The target is a YdgH/BhsA/McbA-like domain containing protein from Serratia marcescens: MKFKVILITLGLFSASAFSAQEITRSEIHQYNKTGNVSISSFRGSFDGALNELRNKVSNKGGEYYRVSSLATSGDSSHWSGTAVIYEKK

The starting binder is a nanobody: QVQLVESGGGLVQAGGSLRLSCAASGRTDRIVIMGWFRQAPGKEREFVAVVFWNNGNTDYAHSVKGRFTISRDNAKNTVYLQMNSLKPEDTAVYYCAVRTRGGGPGGLDYWGQGTQVTVSS

Here is the predicted structure of the unmutated complex.
């Protein structure tokens, strides 16, 4: 009787402390756009909303990004916005 | 490594106008966002206006939309806040702030010392 040993690897992606890096207007030509992320009705401060967009880029594995919009949704406590994800050429 | 200097505050009657300026110096090549915040006595600091340096997009707090305009002069690394139709509720210390490339977690990396705006009835 053969038993297969199933090696269960706990897929702990270590919580990498990397943060995606914003790029400036003068740098954009060195990069290719690869995607975007958005937030919608995110409850928090302006600073919190910026951090959430960065977190979403990082969670998709993006290294570089640019915040293209961030606006309140008619209420100063909720934010909607978009960031563009890039990779180096 | 960015220094910010606000100017243009003062005393104005309700219905009047003021224009604030914020001049950035130092590592200004790293600026990605620049904006205005304000704090009235006994209140938390609140968002007023922002400009995204990369594309020029702007946004405003609901309480100032239609009355305040943020603009920039890239050659001088300066932002302006044109404040029209001022109300006593606009009385606060106004702070300029920037976010730079390579800043830490959170929002804005550098803050000015503030300029007082007082709107009398």
């Amino acid at each position: 009787m053969k038993f297969k040993v199933i090696l269960i690897t706990l897929g702990l992606f270590s919580a990498s402390a990397f943060s995606a890096q914003e790029i400036t207007r003068s740098e954009i030509h060195q990069y290719n756009k690869t995607g975007n992320v958005s937030i919608s009705s995110f409850r928090g401060s302006f600073d919190g909303a910026l951090n959430e967009l960065r977190n979403k880029v990082s969670n998709k594995g993006g290294e570089y990004y640019r915040v293209s919009s961030l606006a309140t949704s008619g209420d100063s406590s909720h934010w909607s916005g978009t960031a563009v994800i890039y990779e180096k050429k | 490594q960015v220094q910010l200097v606000e100017s243009g505050g003062g005393l104005v009657q309700a219905g009047g106008s003021l224009r604030l300026s914020c001049a950035a110096s130092g590592r200004t090549d790293r600026i990605v966002i620049m904006g205005w915040f304000r704090q009235a006595p006994g209140k938390e600091r609140e968002f007023v206006a922002v400009v995204f340096w990369n594309n020029g997009n702007t946004d405003y707090a609901h309480s100032v939309k239609g009355r305040f305009t943020i603009s920039r002069d890239n050659a001088k690394n300066t932002v302006y806040l044109q404040m029209n139709s001022l109300k006593p509720e606009d009385t606060a210390v106004y702070y300029c702030a920037v976010r730079t490339r390579g800043g830490g977690p959170g929002g804005l990396d550098y803050w000015g010392q503030g300029t007082q705006v007082t709107v009398s009835s």

Both chains are numbered sequentially, without an antibody numbering scheme. The structures and binding effects described here all come from prediction, not laboratory testing.

The target's site combines helix residues, including Arg25, Glu27, Phe46, Asp47, Leu50 and Arg54, with a strand running through Tyr65 to Leu70 and loop residues such as Glu22 and Thr24. The nanobody lays its CDR2 along the strand, covers Phe46 with hydrophobic side chains and reaches the glutamates with CDR3 arginines. Each step makes changes to the incumbent, the best binder so far.

Is the variant with I31D and V32M worth pursuing? No, it is predicted to bind worse. In CDR1, Ile31 grazes the target's Thr24, while Val32 rests against Glu22 and Thr24. The new aspartate may be repelled by nearby glutamates, but the variant has no reliable pose in which to check.

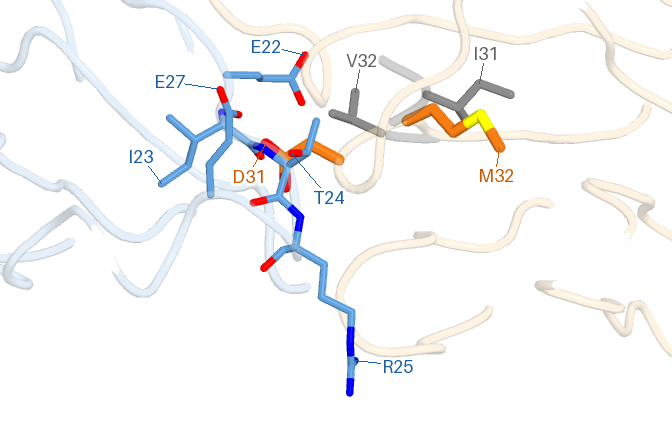
I31D and V32M overlaid on the earlier pose near Glu22, Thr24 and Glu27, with old side chains gray, new ones orange and target residues blue. Throughout, dashed lines are the polar contacts of just the one model drawn; a bond that most other predictions lack is treated as absent in the text.

Is binding worse or better with V32T, G107S and D109V? Worse, in the prediction. Threonine keeps valine's shape beside the target's Glu22. In CDR3, Gly107 skims the target's Asp47 and Leu50, and Asp109 has no lasting contact. Losing a flexible glycine could matter, though no dependable complex emerges.

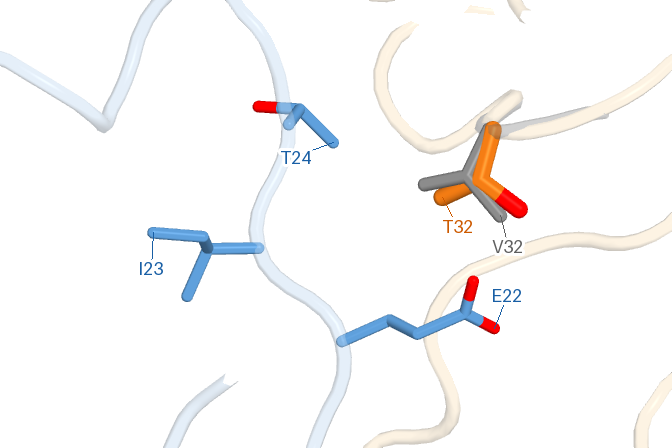
V32T overlaid on the earlier pose beside the target's Glu22, Ile23 and Thr24.

Any binding penalty from F52H, N57S, P105M and L108P? Yes, a predicted penalty. Phe52 covers the target's Val67, Ser69 and Leu70, Asn57 hydrogen-bonds to the Ser68 backbone, Pro105 brushes Asn51 and Arg54, and Leu108 meets Phe46. The new pose is uncertain, but polar histidine plausibly suits the greasy strand patch poorly.

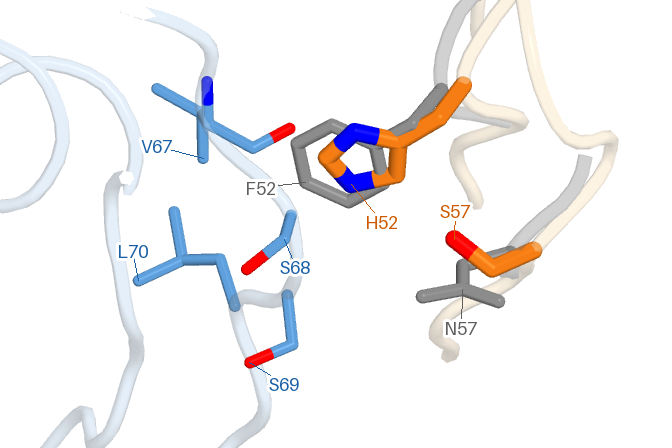
F52H and N57S overlaid on the earlier pose along target residues Val67 to Leu70.

What consequence do D29S, I31V and G104A have? Predicted binding weakens. Asp29 and Ile31 only graze the target's Thr24, whereas the backbone of Gly104 hydrogen-bonds to Arg54. Alanine might disturb that loop geometry, but without a trustworthy pose the cause stays open.

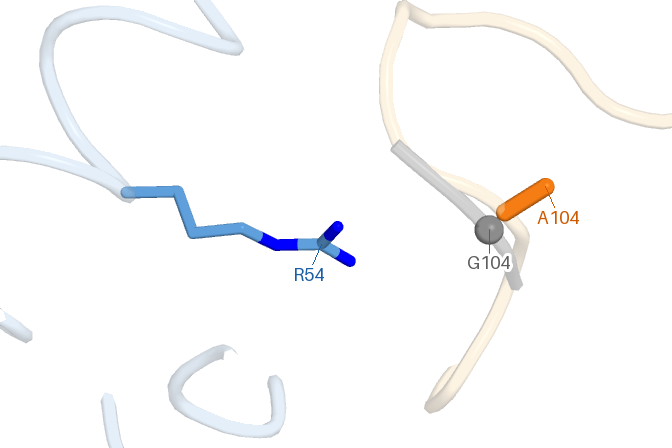
G104A overlaid on the earlier pose near the target's Arg54.

Weaker or stronger: the binder with V50I, F52V, R99I and L108S? Weaker, says the model, which cannot place it with confidence. Val50 and Leu108 both touch the target's Phe46, Phe52 lies on the strand, and Arg99 forms a salt bridge with Glu22. Shrinking two hydrophobic groups and removing that charge probably costs too much.

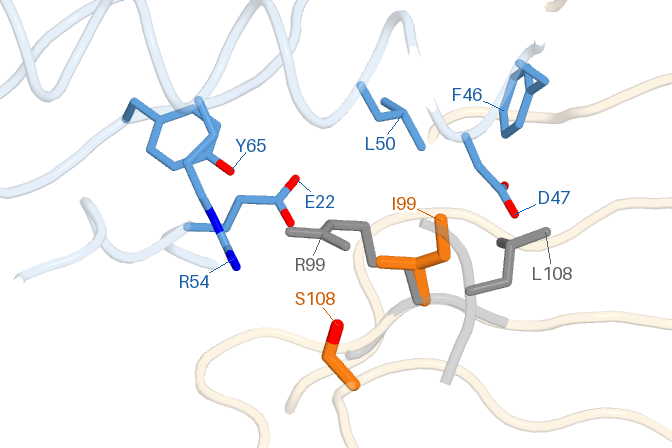
R99I and L108S overlaid on the earlier pose near the target's Glu22, Phe46 and Leu50.

Is the set V32T, R99S, G103L and G104S an upgrade? No, a predicted downgrade, with no settled pose. Besides adding a hydroxyl at position 32, it removes the arginine paired with the target's Glu22 and replaces two glycines beside Arg54. Lost charge pairing or a stiffer CDR3 could explain it.

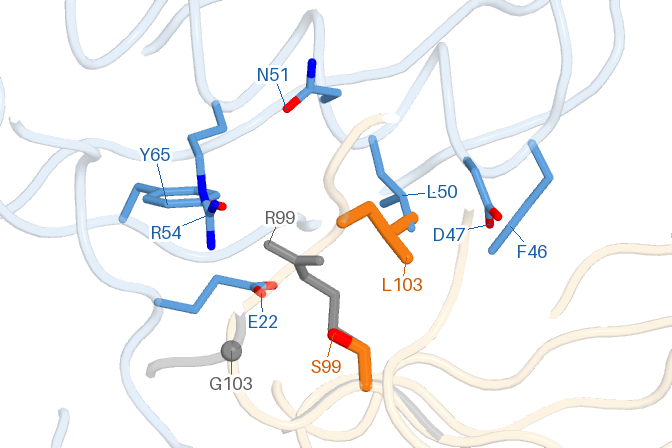
G103L and R99S overlaid on the earlier pose near the target's Glu22, Leu50 and Arg54.

Is the variant with V32T, N54S, G56D and T100V worth pursuing? Yes, it is predicted to bind better and becomes the incumbent. Thr32 still lies against the target's Glu22 and now hydrogen-bonds to it. Ser54 gives up asparagine's hydrogen bonds with Arg25 for one with Arg66. Asp56 forms a salt bridge with Arg25 where glycine had no steady contact, and position 100 stays off the target.

These polar pairings plausibly explain the gain, though none is isolated. V32T also appeared in two losing sets, so a change can be judged only along with its companions.

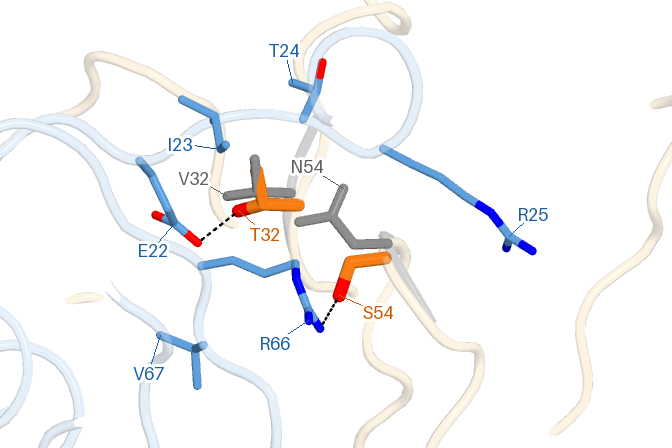
N54S and V32T beside the target's Glu22, Arg25 and Arg66.

Is binding worse or better with D29E, W53L and R99N? The prediction is worse, and the placement unreliable. Asp29 is marginal, and Trp53 bonds to the target's Arg25 through backbone atoms that leucine also has. Suspicion falls on replacing Arg99, which pairs with Glu22 and hydrogen-bonds to Tyr65, since asparagine is shorter and uncharged.

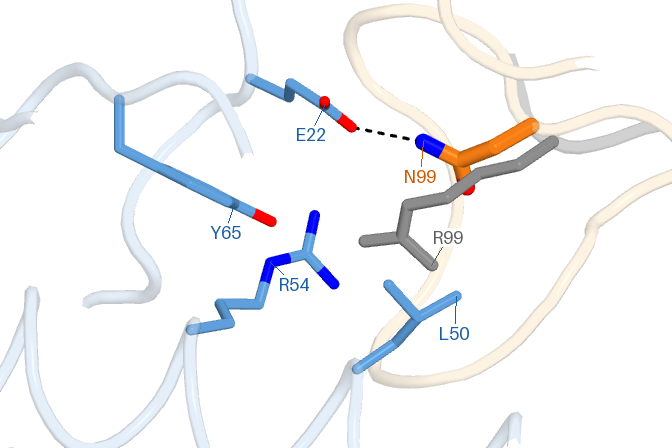
R99N among the target's Glu22, Leu50, Arg54 and Tyr65.

Any binding penalty from D29Q, S54Y and G107R? Yes, the model predicts one. Asp29 and Gly107 make only glancing contact, while Ser54 hydrogen-bonds to the target's Arg66. Tyrosine and arginine may crowd spaces that held small residues, but no credible pose shows this.

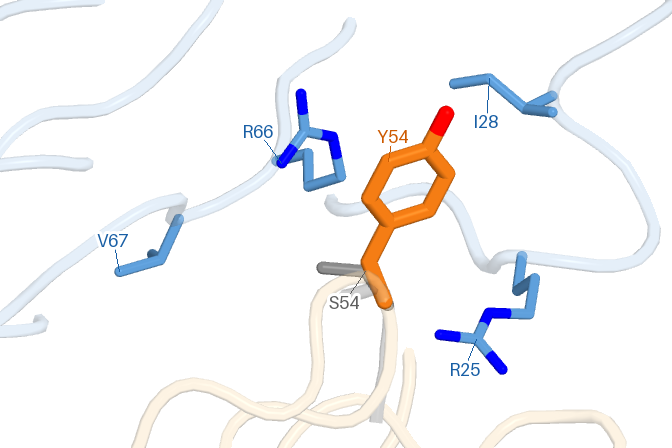
S54Y near the target's Arg25, Arg66 and Val67.

What consequence do T32A, N55V, N57D and P105A have? Predicted binding becomes far weaker, with no clear pose. Alanine cannot make Thr32's hydrogen bond to the target's Glu22. Asn55 and Asn57 both bond to the Ser68 backbone, and neither valine nor aspartate has their side-chain donor. Those losses seem likelier causes than replacing the lightly engaged Pro105.

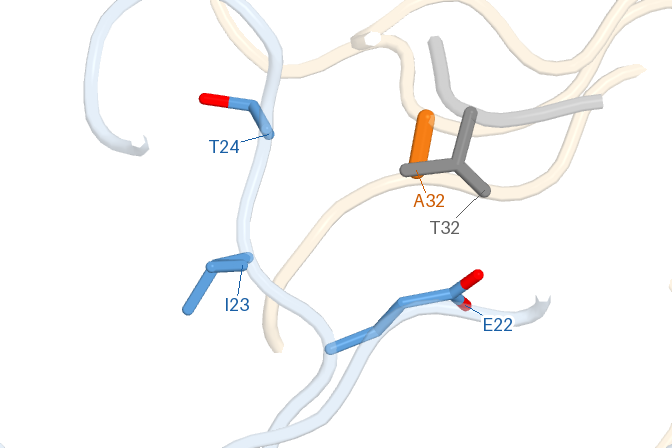
T32A beside the target's Glu22, Ile23 and Thr24.

Weaker or stronger: the binder with D59T and G104R? Far stronger by prediction, so it takes over as incumbent. Thr59 keeps aspartate's contact with the target's Leu70 and Ala71, and its hydrogen bond goes to the backbone of Leu70 instead of Thr72. A neutral residue may suit this hydrophobic spot better.

Gly104 by now only skims the target's Arg54, and Arg104 reaches lightly toward Asp47, a complementary charge. The binder's Ile33, Arg99 and Pro105 gain contact with Phe46, Leu50 and Arg54 respectively, and Arg99 no longer sits close to the like-charged Arg54. Either change could drive the gain.

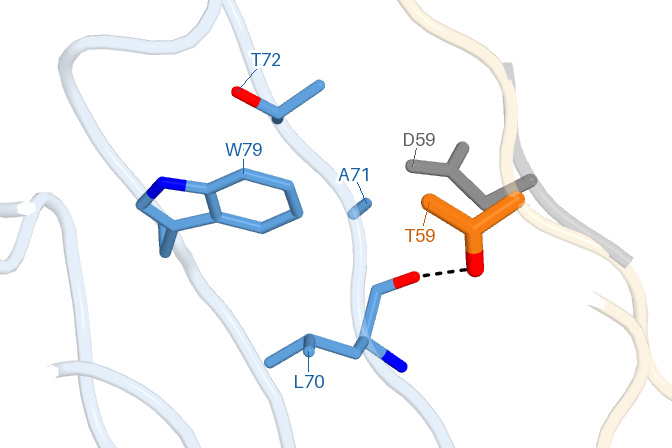
D59T beside the target's Leu70, Ala71, Thr72 and Trp79.

Is the set R30F, F52H, R99T and G106F an upgrade? No, a steep predicted downgrade without a convincing pose. Arg30 and Gly106 only brush the target. Phe52, however, covers its Val67 and Leu70, and Arg99 engages Glu22 and Leu50, so those two replacements look the most costly.

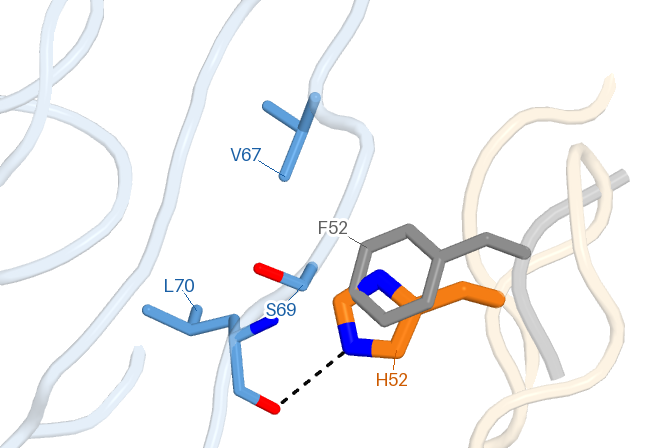
F52H beside the target's Val67, Ser69 and Leu70.

Is the variant with T32Y, I33V, S54D and G106N worth pursuing? No, it is predicted to bind far worse. Tyr32 trades threonine's hydrogen bond with the target's Glu22 for one with the Val67 backbone. Val33 keeps Phe46 but loses Leu50, and Asn106 only grazes Asn51. Asp54 adds a salt bridge with Arg66, yet the binder's Asp56 loses Arg25, Asn55 loses Ser68 and Thr59 slips off Leu70. The new bonds apparently do not repay the disrupted ones.

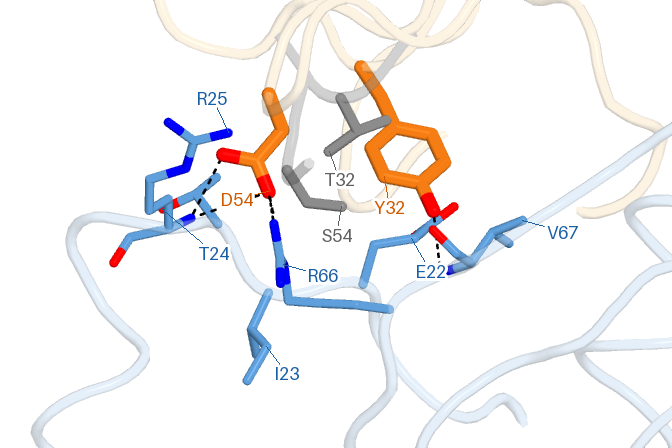
S54D and T32Y near the target's Glu22, Arg25, Arg66 and Val67.

Is binding worse or better with R30F, W53L and T59A? Better, in the model, and this is the new incumbent. Phe30 grazes the target's Thr24 as arginine did, and Leu53 preserves the backbone bond to Arg25. Ala59 stays against Leu70 without threonine's hydrogen bond, which is evidently dispensable. The binder's Phe52 regains Ser69 while a few other contacts lapse, so the contacts do not clearly explain the improvement.

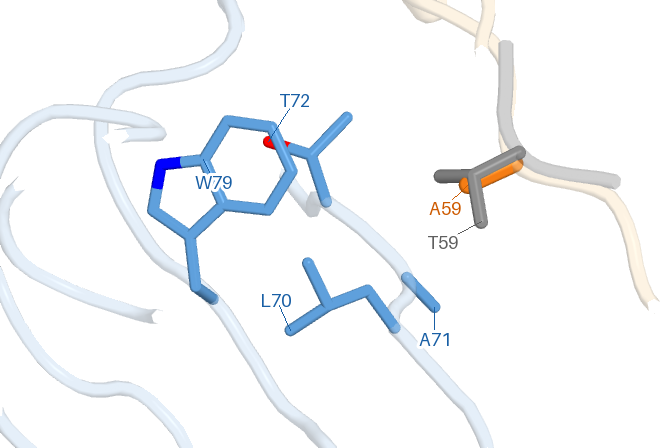
T59A beside the target's Leu70, Ala71, Thr72 and Trp79.

Any binding penalty from D56G, G107S and L108A? Yes, a heavy predicted one, and the pose becomes uncertain. Glycine removes the salt bridge with the target's Arg25, alanine offers Phe46 less surface than leucine, and serine adds bulk near Asp47 and Leu50. Each could contribute.

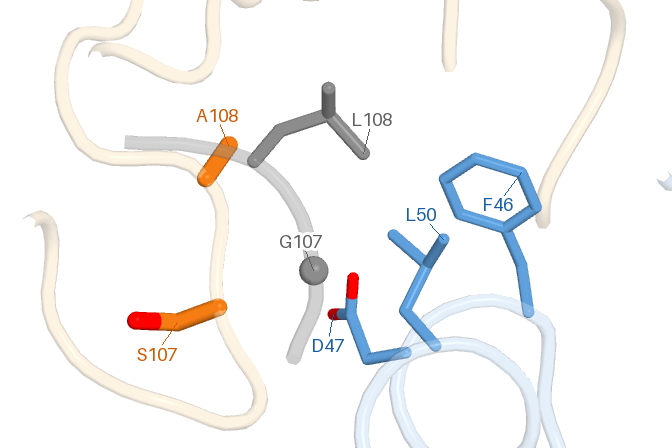
G107S and L108A near the target's Phe46, Asp47 and Leu50.

What consequence do F30L, F52I, L53Y and G106Y have? Essentially none for predicted binding, so the incumbent stays. Leu30 remains peripheral, and Tyr53 keeps the backbone bond to the target's Arg25. Ile52 covers Val67, Ser69 and Leu70 as phenylalanine did, suggesting that a ring is unnecessary. Tyr106 lies against Asp47, Leu50 and Asn51, which glycine only skimmed, but the added contact brings this set no net benefit.

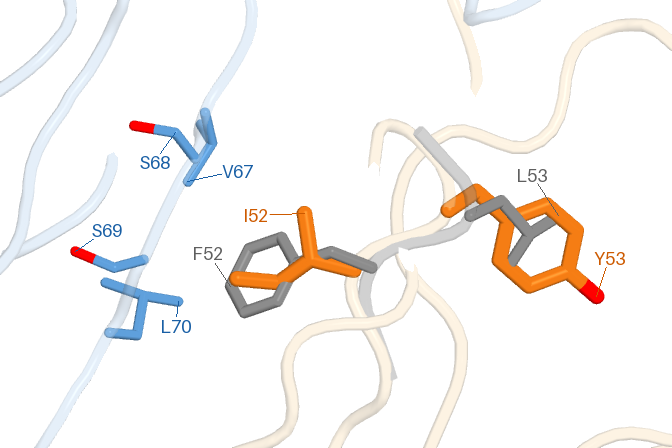
F52I and L53Y along target residues Val67 to Leu70.

Weaker or stronger: the binder with V50P and G106L? Far weaker, the model predicts. Pro50 still touches the target's Phe46, and Leu106 settles against Asn51. Elsewhere the binder gains contact with Phe46 and Ser76, but Phe52 loses Ser69, Ala59 loses Leu70 and Arg99 loses Leu50. Proline lacks a backbone NH and may distort the binder's strand, though its effect cannot be separated from leucine's.

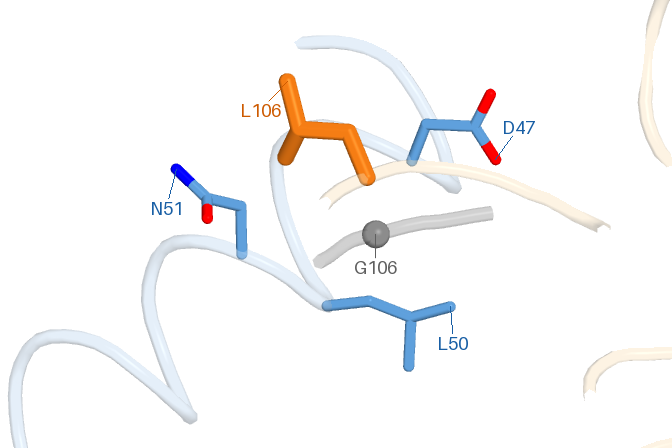
G106L beside the target's Asp47, Leu50 and Asn51.

The best design overall carries R30F, V32T, W53L, N54S, G56D, D59A, T100V and G104R. It is predicted to bind far better than the start, with a confidently modelled interface: QVQLVESGGGLVQAGGSLRLSCAASGRTDFITIMGWFRQAPGKEREFVAVVFLSNDNTAYAHSVKGRFTISRDNAKNTVYLQMNSLKPEDTAVYYCAVRVRGGRPGGLDYWGQGTQVTVSS

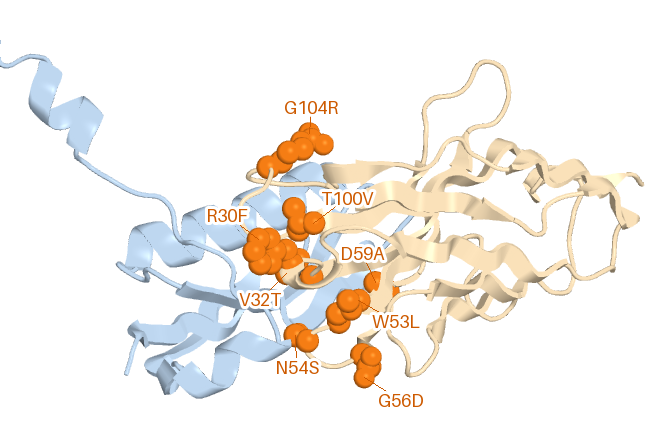
The whole final complex, with the target pale blue, the binder pale orange and side chains that differ from the start as orange spheres.

The predictions favor a hydrophobic core on this target. The binder's Phe37, Phe47, Val50 and Leu108 surround the target's Phe46, Ile33 meets Leu50, and a sizeable nonpolar residue at position 52, phenylalanine or isoleucine, covers Val67 and Leu70. A small neutral residue at position 59 sits well against Leu70.

Around that core, they favor matched charges and hydrogen bonds. In the final model, the binder's Arg99, Arg101 and Arg104 pair with the target's Glu22, Glu27 and Asp47, and Asp56 pairs with Arg25. Thr32 and Ser54 offer compact hydroxyls to Glu22 and Arg66, while Asn55 and Asn57 hold the Ser68 backbone. Binder positions 30 and 53 accept varied side chains.

The predictions discourage replacing Arg99, Leu108, Gly107 or those two asparagines, and placing histidine at 52 or proline at 50. Every set that did so fared worse, although each contained other changes too. They also give little reason to add new contacts at the expense of the existing ones along the target's strand.